Mutations in a nanobody designed against a bacterial DUF190 domain-containing protein

The target is a bacterial DUF190 domain-containing protein, with the sequence: MTGIYLKFYVHEHHQHHGILLYEWLLERAKKLGIHGGSAFRAIAGFGQHGVLHEDHFFELAGNLPVEVVFMVSDEEAAQLLELIRQEKMHIFYVKIPAEYGVSNGE

The starting nanobody, numbered sequentially along its chain, is: QVQLVESGGGLVQPGGSLRLSCVASGFSSSDSTSNWFRQAPGKEREFVAGVFPDDGDTYYADSVKGRFTVSRDDAKNTVYLQMNSLKPEDTGVYYCKRYDESRDLTLWGQGTQVTVSS

Folding the sequences together gives this model.
């Protein structure tokens, strides 16, 4: 199968409509029929302003990057990106063309 | 038998309006996410508009925002696309897509032709 590996980078404590943004992304994707998505919390990172965020013993108010990823068709990617655009959110994303499948086909 | 049937396409002049319908049959789909896509000759299928079942929230491709309105009538198991201020660029085959989360089932209609030409 061919499609898009779609990645969003959001801050872990960023909220949208009263829930965490990464949770909102996963829920909307599920409602669109996207069959899987994952959120990964970074150990450390920095954003477009050059601010370093780290998961240290001393970082009490850390707002680390969360990478939310989906394996999607072109149509599913378009749906999700247009939804984000309409919500007027500023979310960094990466689209990577990909070939994917399930091993040991049944 | 489960299917989606689009209707309401046709030939219209630029600036005109059409209302497309997408009727589901063979299942009840009050929890389904409904979307409209379109495909012009020689181009990839593109997203047009969608509506979520849980809150009725709608979203639109930038190219149609302000001109098209998607809506639902759950009693009739029907989703509509009201298309106003049509442009030649809106010409294509319009498909409805529905995702039924409870069955993990995606359905596509056969499509309805919309032609905007003087």

All structures and binding effects described here are model predictions, and experiments might show something different.

Trial 1 combines F52I in CDR2 with Y99F in CDR3. The binder's F52 lies against target R28, K31, L32 and L83, while its Y99 touches target L32 and G33. The variant ranks lower than the starting design, and no reliable binding pose emerges. Isoleucine may cover this patch less well than a flat ring, or position 99 may need a polar group; the trial cannot separate these explanations.

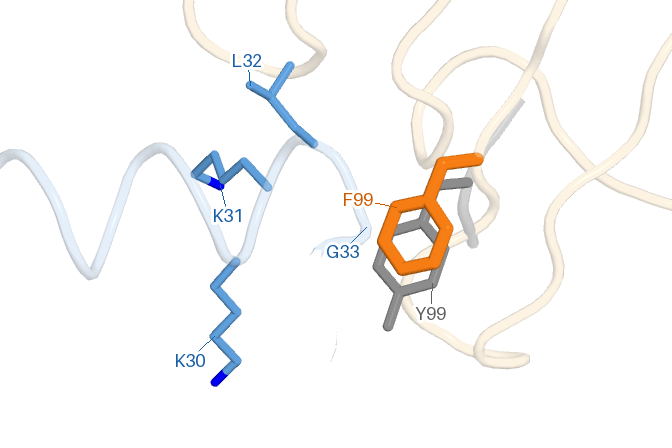
Y99F near target K30, K31, L32 and G33, with the old side chain in gray, the new one in orange and target residues in blue. Dashes in these pictures mark polar contacts in a single prediction; only those that persist from model to model count as bonds in the text.

Trial 2 pairs Y59F in CDR2 with Y99H. The binder's Y59 rests on Q79, L83 and Q86 along a target helix, and Y99 sits by target L32 and G33. The predicted effect is positive, and both mutations are carried forward. F59 keeps the tyrosine's contacts and adds target L32, while H99 retains its neighbors; the binder's D104 loses a hydrogen bond to target H35. A ring without a hydroxyl may settle better between the leucines, although either mutation could account for the gain.

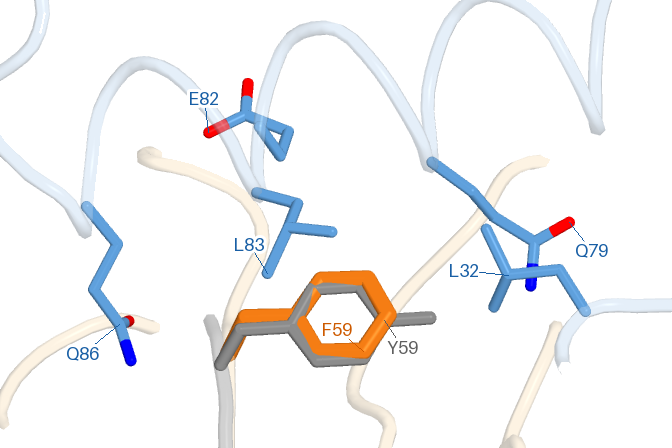
Y59F with target L32, Q79, E82, L83 and Q86.

Trial 3 introduces T33S, D54G, T58L and K97N. In CDR1, T33 touches target K31 and L32 and hydrogen-bonds to the K31 backbone. In CDR2, D54 forms a salt bridge with target R28 and touches K31, and the T58 backbone hydrogen-bonds to target Q86. K97 in CDR3 only grazes target L32, E76 and Q79. This variant is a far poorer predicted binder than the best design so far, with no dependable placement on the target. Losing the D54 charge and the T33 methyl group could both contribute.

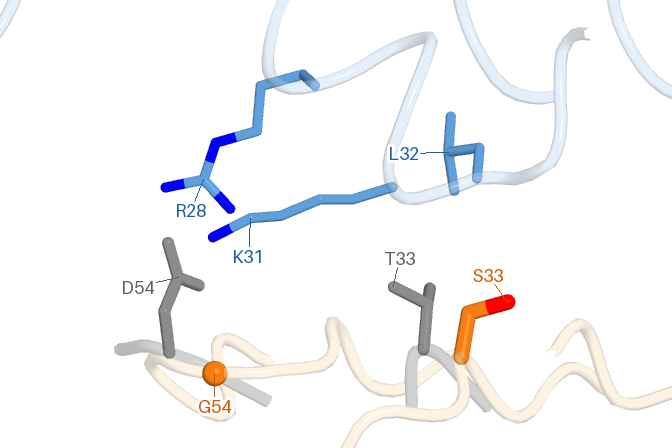
T33S and D54G beside target R28, K31 and L32.

Trial 4 tests D31E, F59Y, D100N and S102A. Of these binder residues, only F59 has steady contacts, with target L32, Q79, L83 and Q86; D31 lies in CDR1, and D100 and S102 in CDR3. The design ranks lower. The restored tyrosine holds on to L83 alone, and the other new side chains stay clear of the target. Reduced packing at position 59 is a possible cause, but the accompanying mutations may have a part in it.

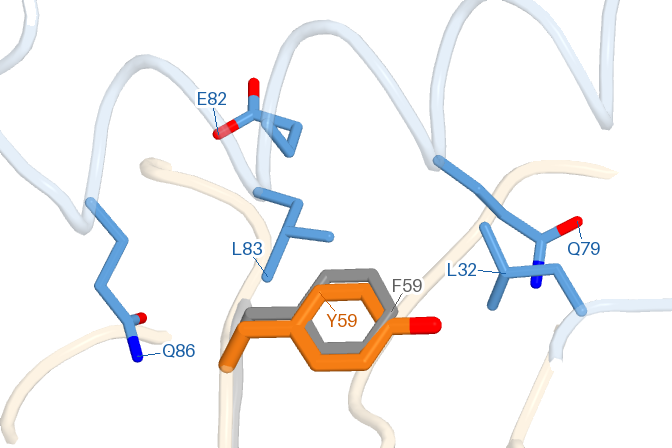
F59Y with target L32, Q79, E82, L83 and Q86.

Trial 5 brings together F52L, D55S, H99R and E101P. The binder's F52 covers the patch around target L32 and L83, and H99 touches target L32 and G33. D55 in CDR2 pairs with target R28, and E101 in CDR3 with target K30 and K31. The predicted effect is strongly negative, and the pose becomes uncertain. Removing acids and adding an arginine probably suits this positively charged helix poorly, while the lost ring and a proline in the loop may add to the cost.

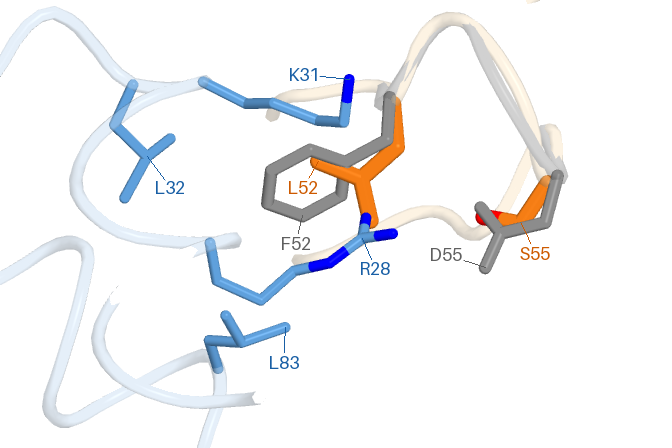
F52L and D55S, overlaid on the earlier design's pose, with target R28, K31, L32 and L83.

Trial 6 consists of F52T, D55E, F59W and K97S. The binder's F52 and F59 both contact target L32 and L83, D55 forms a salt bridge with target R28, and K97 makes only light contact. The result ranks far lower, and no convincing complex is predicted. Threonine offers much less nonpolar surface than phenylalanine, and tryptophan needs more room, so the fit over the leucines may suffer from both sides.

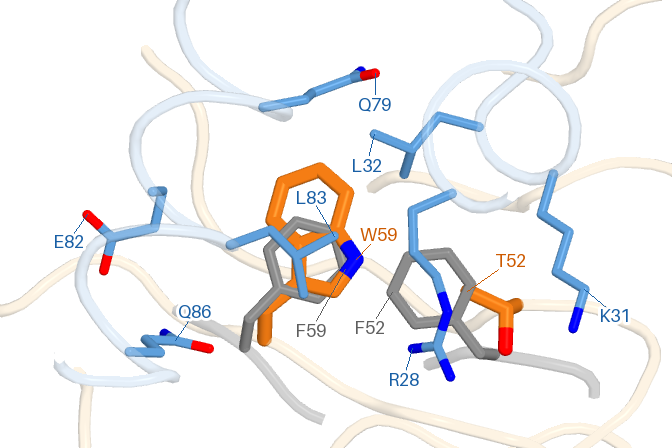
F59W and F52T with target R28, K31, L32, Q79, E82, L83 and Q86.

In trial 7, the mutations are F52Y, D54A, T58E and F59L, all in CDR2. They replace the phenylalanines on the target's leucines, the aspartate paired with target R28, and the threonine whose backbone binds target Q86. The variant is a much poorer predicted binder and has no well-defined pose. Keeping a ring at position 52 is not enough in this combination, perhaps because the ring at 59 and a salt bridge are removed together.

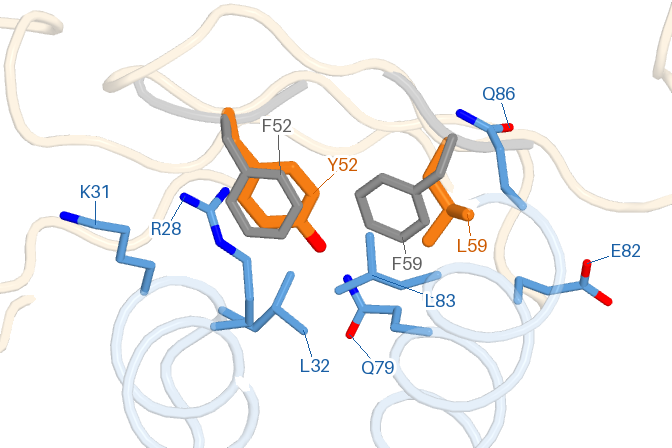
F59L and F52Y, placed on the earlier design's pose, with target R28, K31, L32, Q79, E82, L83 and Q86.

Trial 8 applies T33R, N35S, F52L and F59L. The binder's T33 hydrogen-bonds to the backbone of target K31 and its N35 to target Q79, while F52 and F59 cover the target's leucines. Again the design ranks far lower, and its position on the target is unresolved. Leucine preserves hydrophobicity but lacks a broad, flat face. Arginine could also be repelled by K31, and serine may be too short to reach Q79.

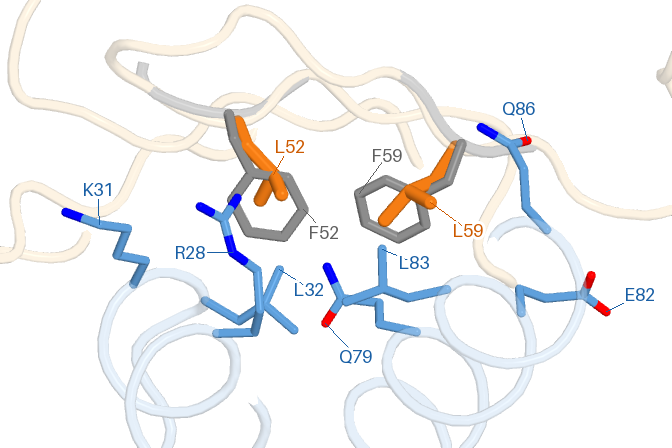
F59L and F52L, superimposed on the earlier design's pose, with target R28, K31, L32, Q79, E82, L83 and Q86.

Trial 9 combines D57S with F59Y, D100N and S102A. In CDR2, D57 sits near the similarly charged target E87, and F59 touches target L32, Q79, L83 and Q86; D100 and S102 have no lasting contacts. The ranking is essentially unchanged, so the trial 2 design is retained. S57 brushes target R28, and Y59 keeps its predecessor's contacts except L32. This variant differs from trial 4 only in carrying D57S instead of D31E, so relief of charge repulsion, the absence of D31E, or both may explain why it fares better than that one.

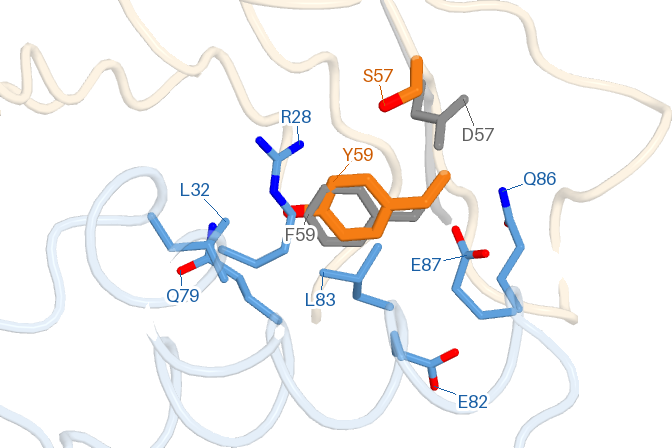
F59Y and D57S with target R28, L32, Q79, E82, L83, Q86 and E87.

Trial 10 makes the single mutation E101D, shortening the CDR3 acid that rests on target K30 and forms salt bridges with K30 and K31. The predicted effect is neutral, and the mutation is not kept. D101 preserves the salt bridges and lies against both lysines, while the binder's D54 stops packing against K31. The flexible lysines can probably adapt to either length of acid.

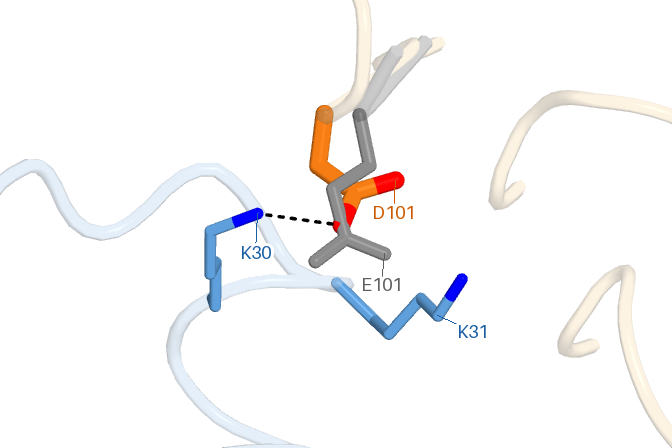
E101D with target K30 and K31.

Trial 11 alters CDR2 with F52L, D54E, D55E and F59V. The aspartates both pair with target R28, and the phenylalanines share target L32 and L83. The predicted effect is strongly negative, with no trustworthy pose. Because the charges are conserved, the loss of both rings is the more obvious explanation, though longer acids might also fit R28 less well.

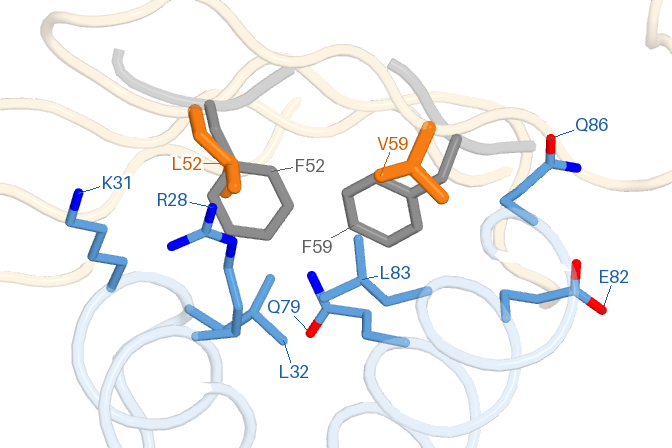
F59V and F52L with target R28, K31, L32, Q79, E82, L83 and Q86.

Trial 12 tests P53F alone. This CDR2 proline lies between the binder's F52 and D54 and has no steady contact with the target. The variant is a better predicted binder and becomes the best design so far. F53 also stays off the target, but D54 gains a salt bridge with target K31, and the binder's E101 now packs against that lysine. The benefit therefore appears indirect: replacing the rigid proline may let the loop present D54 more favorably.

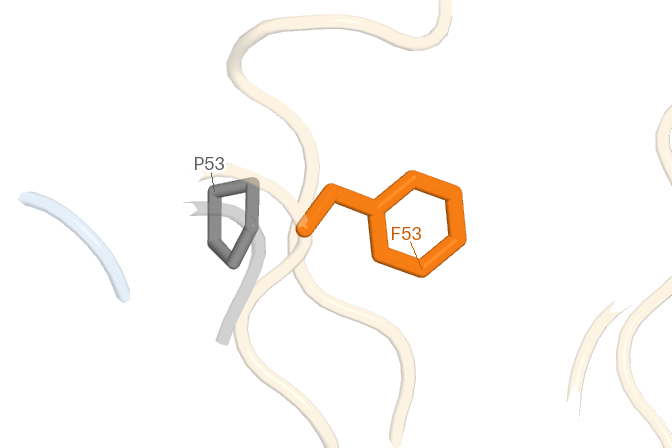
P53F, with no target residue close enough to be drawn.

Trial 13 makes only F59S, replacing the binder ring that spans target L32, Q79, L83 and Q86. The design ranks far below the best design so far. S59 makes only glancing contact with target E82 and Q86, and the binder's K65 comes near the like-charged target R85. As a single mutation, this is direct evidence that position 59 matters, probably because serine is too small and polar to cover the leucines.

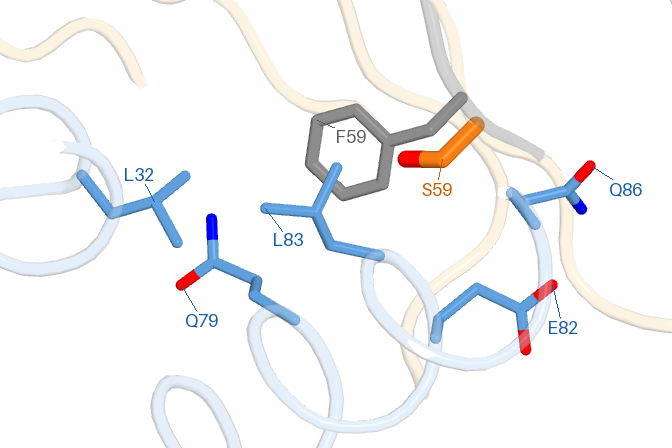
F59S with target L32, Q79, E82, L83 and Q86.

Trial 14 pairs E101D with S102A in CDR3. E101 touches and forms salt bridges with target K30 and K31, whereas S102 has no persistent contact. Predicted binding stays about level, and neither mutation is carried forward. D101 still touches both lysines but keeps a salt bridge only with K30, and A102 remains out of contact. Elsewhere, the binder's F59 reaches target E82 and its K65 approaches target R85. These small gains and losses may offset one another.

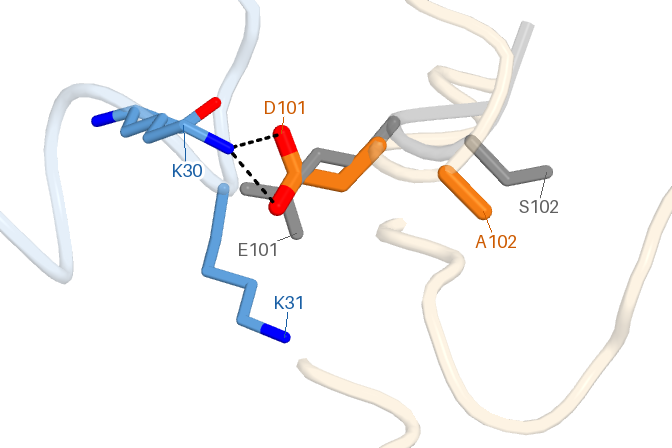
E101D and S102A with target K30 and K31.

Trial 15 introduces F52R, D57T, T58S and F59E. The binder's F52 and F59 lie over the target's leucines, D57 is close to target E87, and the T58 backbone binds target Q86. The outcome is a far poorer predicted binder for which no pose can be assigned with confidence. Charges are probably unwelcome on the nonpolar patch, particularly an arginine near target R28 and K31 and a glutamate near target E82. Any benefit from removing the D57 charge would be hidden.

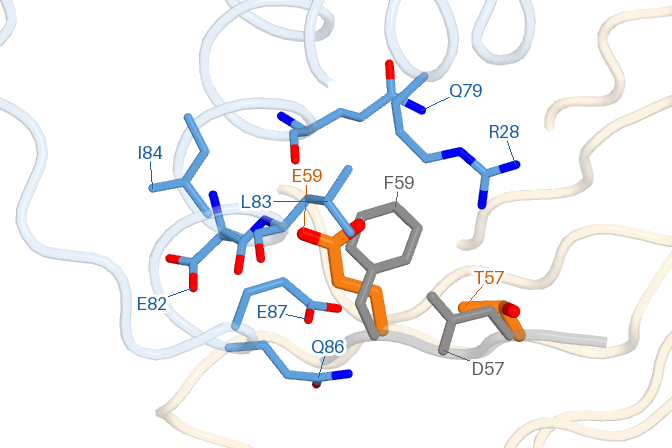
F59E and D57T, laid onto the earlier design's pose, with target R28, Q79, E82, L83, I84, Q86 and E87.

Trial 16 combines S29A, D57S, D100N and D104E. The binder's S29, in CDR1, and D100 have no steady contacts, D57 lies near target E87, and D104 in CDR3 just reaches target H35. The variant ranks higher, and all its mutations are kept. S57 lightly touches target R28, A29, N100 and E104 make no lasting contact, and F59 extends onto target E82. Removing the repulsion with E87 may help, but D57S is never tested alone, and it accompanied D100N in trial 9 without a net gain.

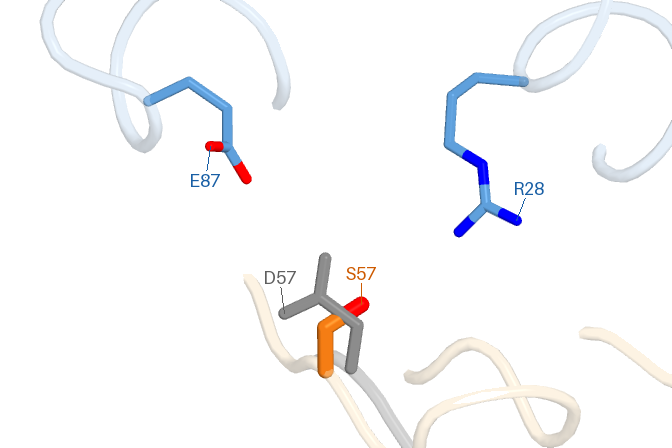
D57S with target R28 and E87.

The trial 16 design is the best overall, carrying S29A, P53F, D57S, Y59F, Y99H, D100N and D104E. It ranks far higher than the starting design, and its interface is predicted with moderate confidence. Its sequence is: QVQLVESGGGLVQPGGSLRLSCVASGFSASDSTSNWFRQAPGKEREFVAGVFFDDGSTFYADSVKGRFTVSRDDAKNTVYLQMNSLKPEDTGVYYCKRHNESRELTLWGQGTQVTVSS

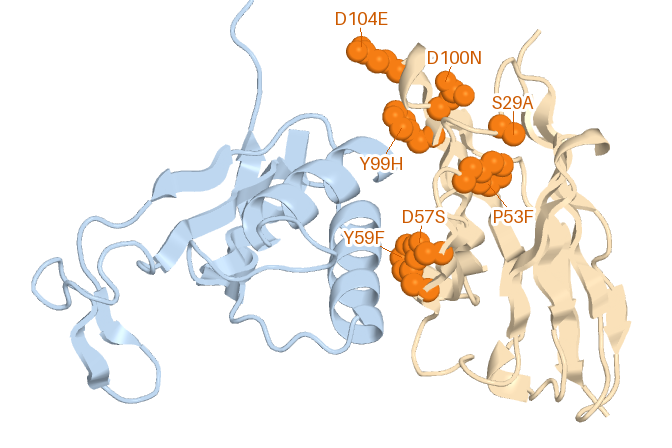
The whole final complex, with the target in pale blue, the binder in pale orange and the side chains that differ from the start as orange spheres.

Against this target, the predictions favor phenylalanines at binder positions 52 and 59, covering the helical surface around target L32 and L83. The evidence is most direct at 59, where serine alone is very costly and tyrosine is tolerated in some combinations. Every variant that replaces F52 ranks lower, but each also carries other mutations. Around these rings, the predictions favor acids at binder positions 54, 55 and 101, facing target R28, K30 and K31; glutamate and aspartate perform similarly at 101. Phenylalanine is preferred to proline at 53, apparently through its effect on the loop.

The best design also keeps the binder's T33 hydrogen-bonded to the target K31 backbone, N35 and K97 to target Q79, and H99 against target L32 and G33. Its framework residues F37, F47 and W108 cover target E75, Q79 and E82, and D62 pairs with target R85, although these framework positions are untested. A small neutral residue at binder position 57, near target E87, is tentatively favored. The predictions argue against small, aliphatic or charged replacements for the central rings, and against combinations that strip away the acids facing the target's basic helix.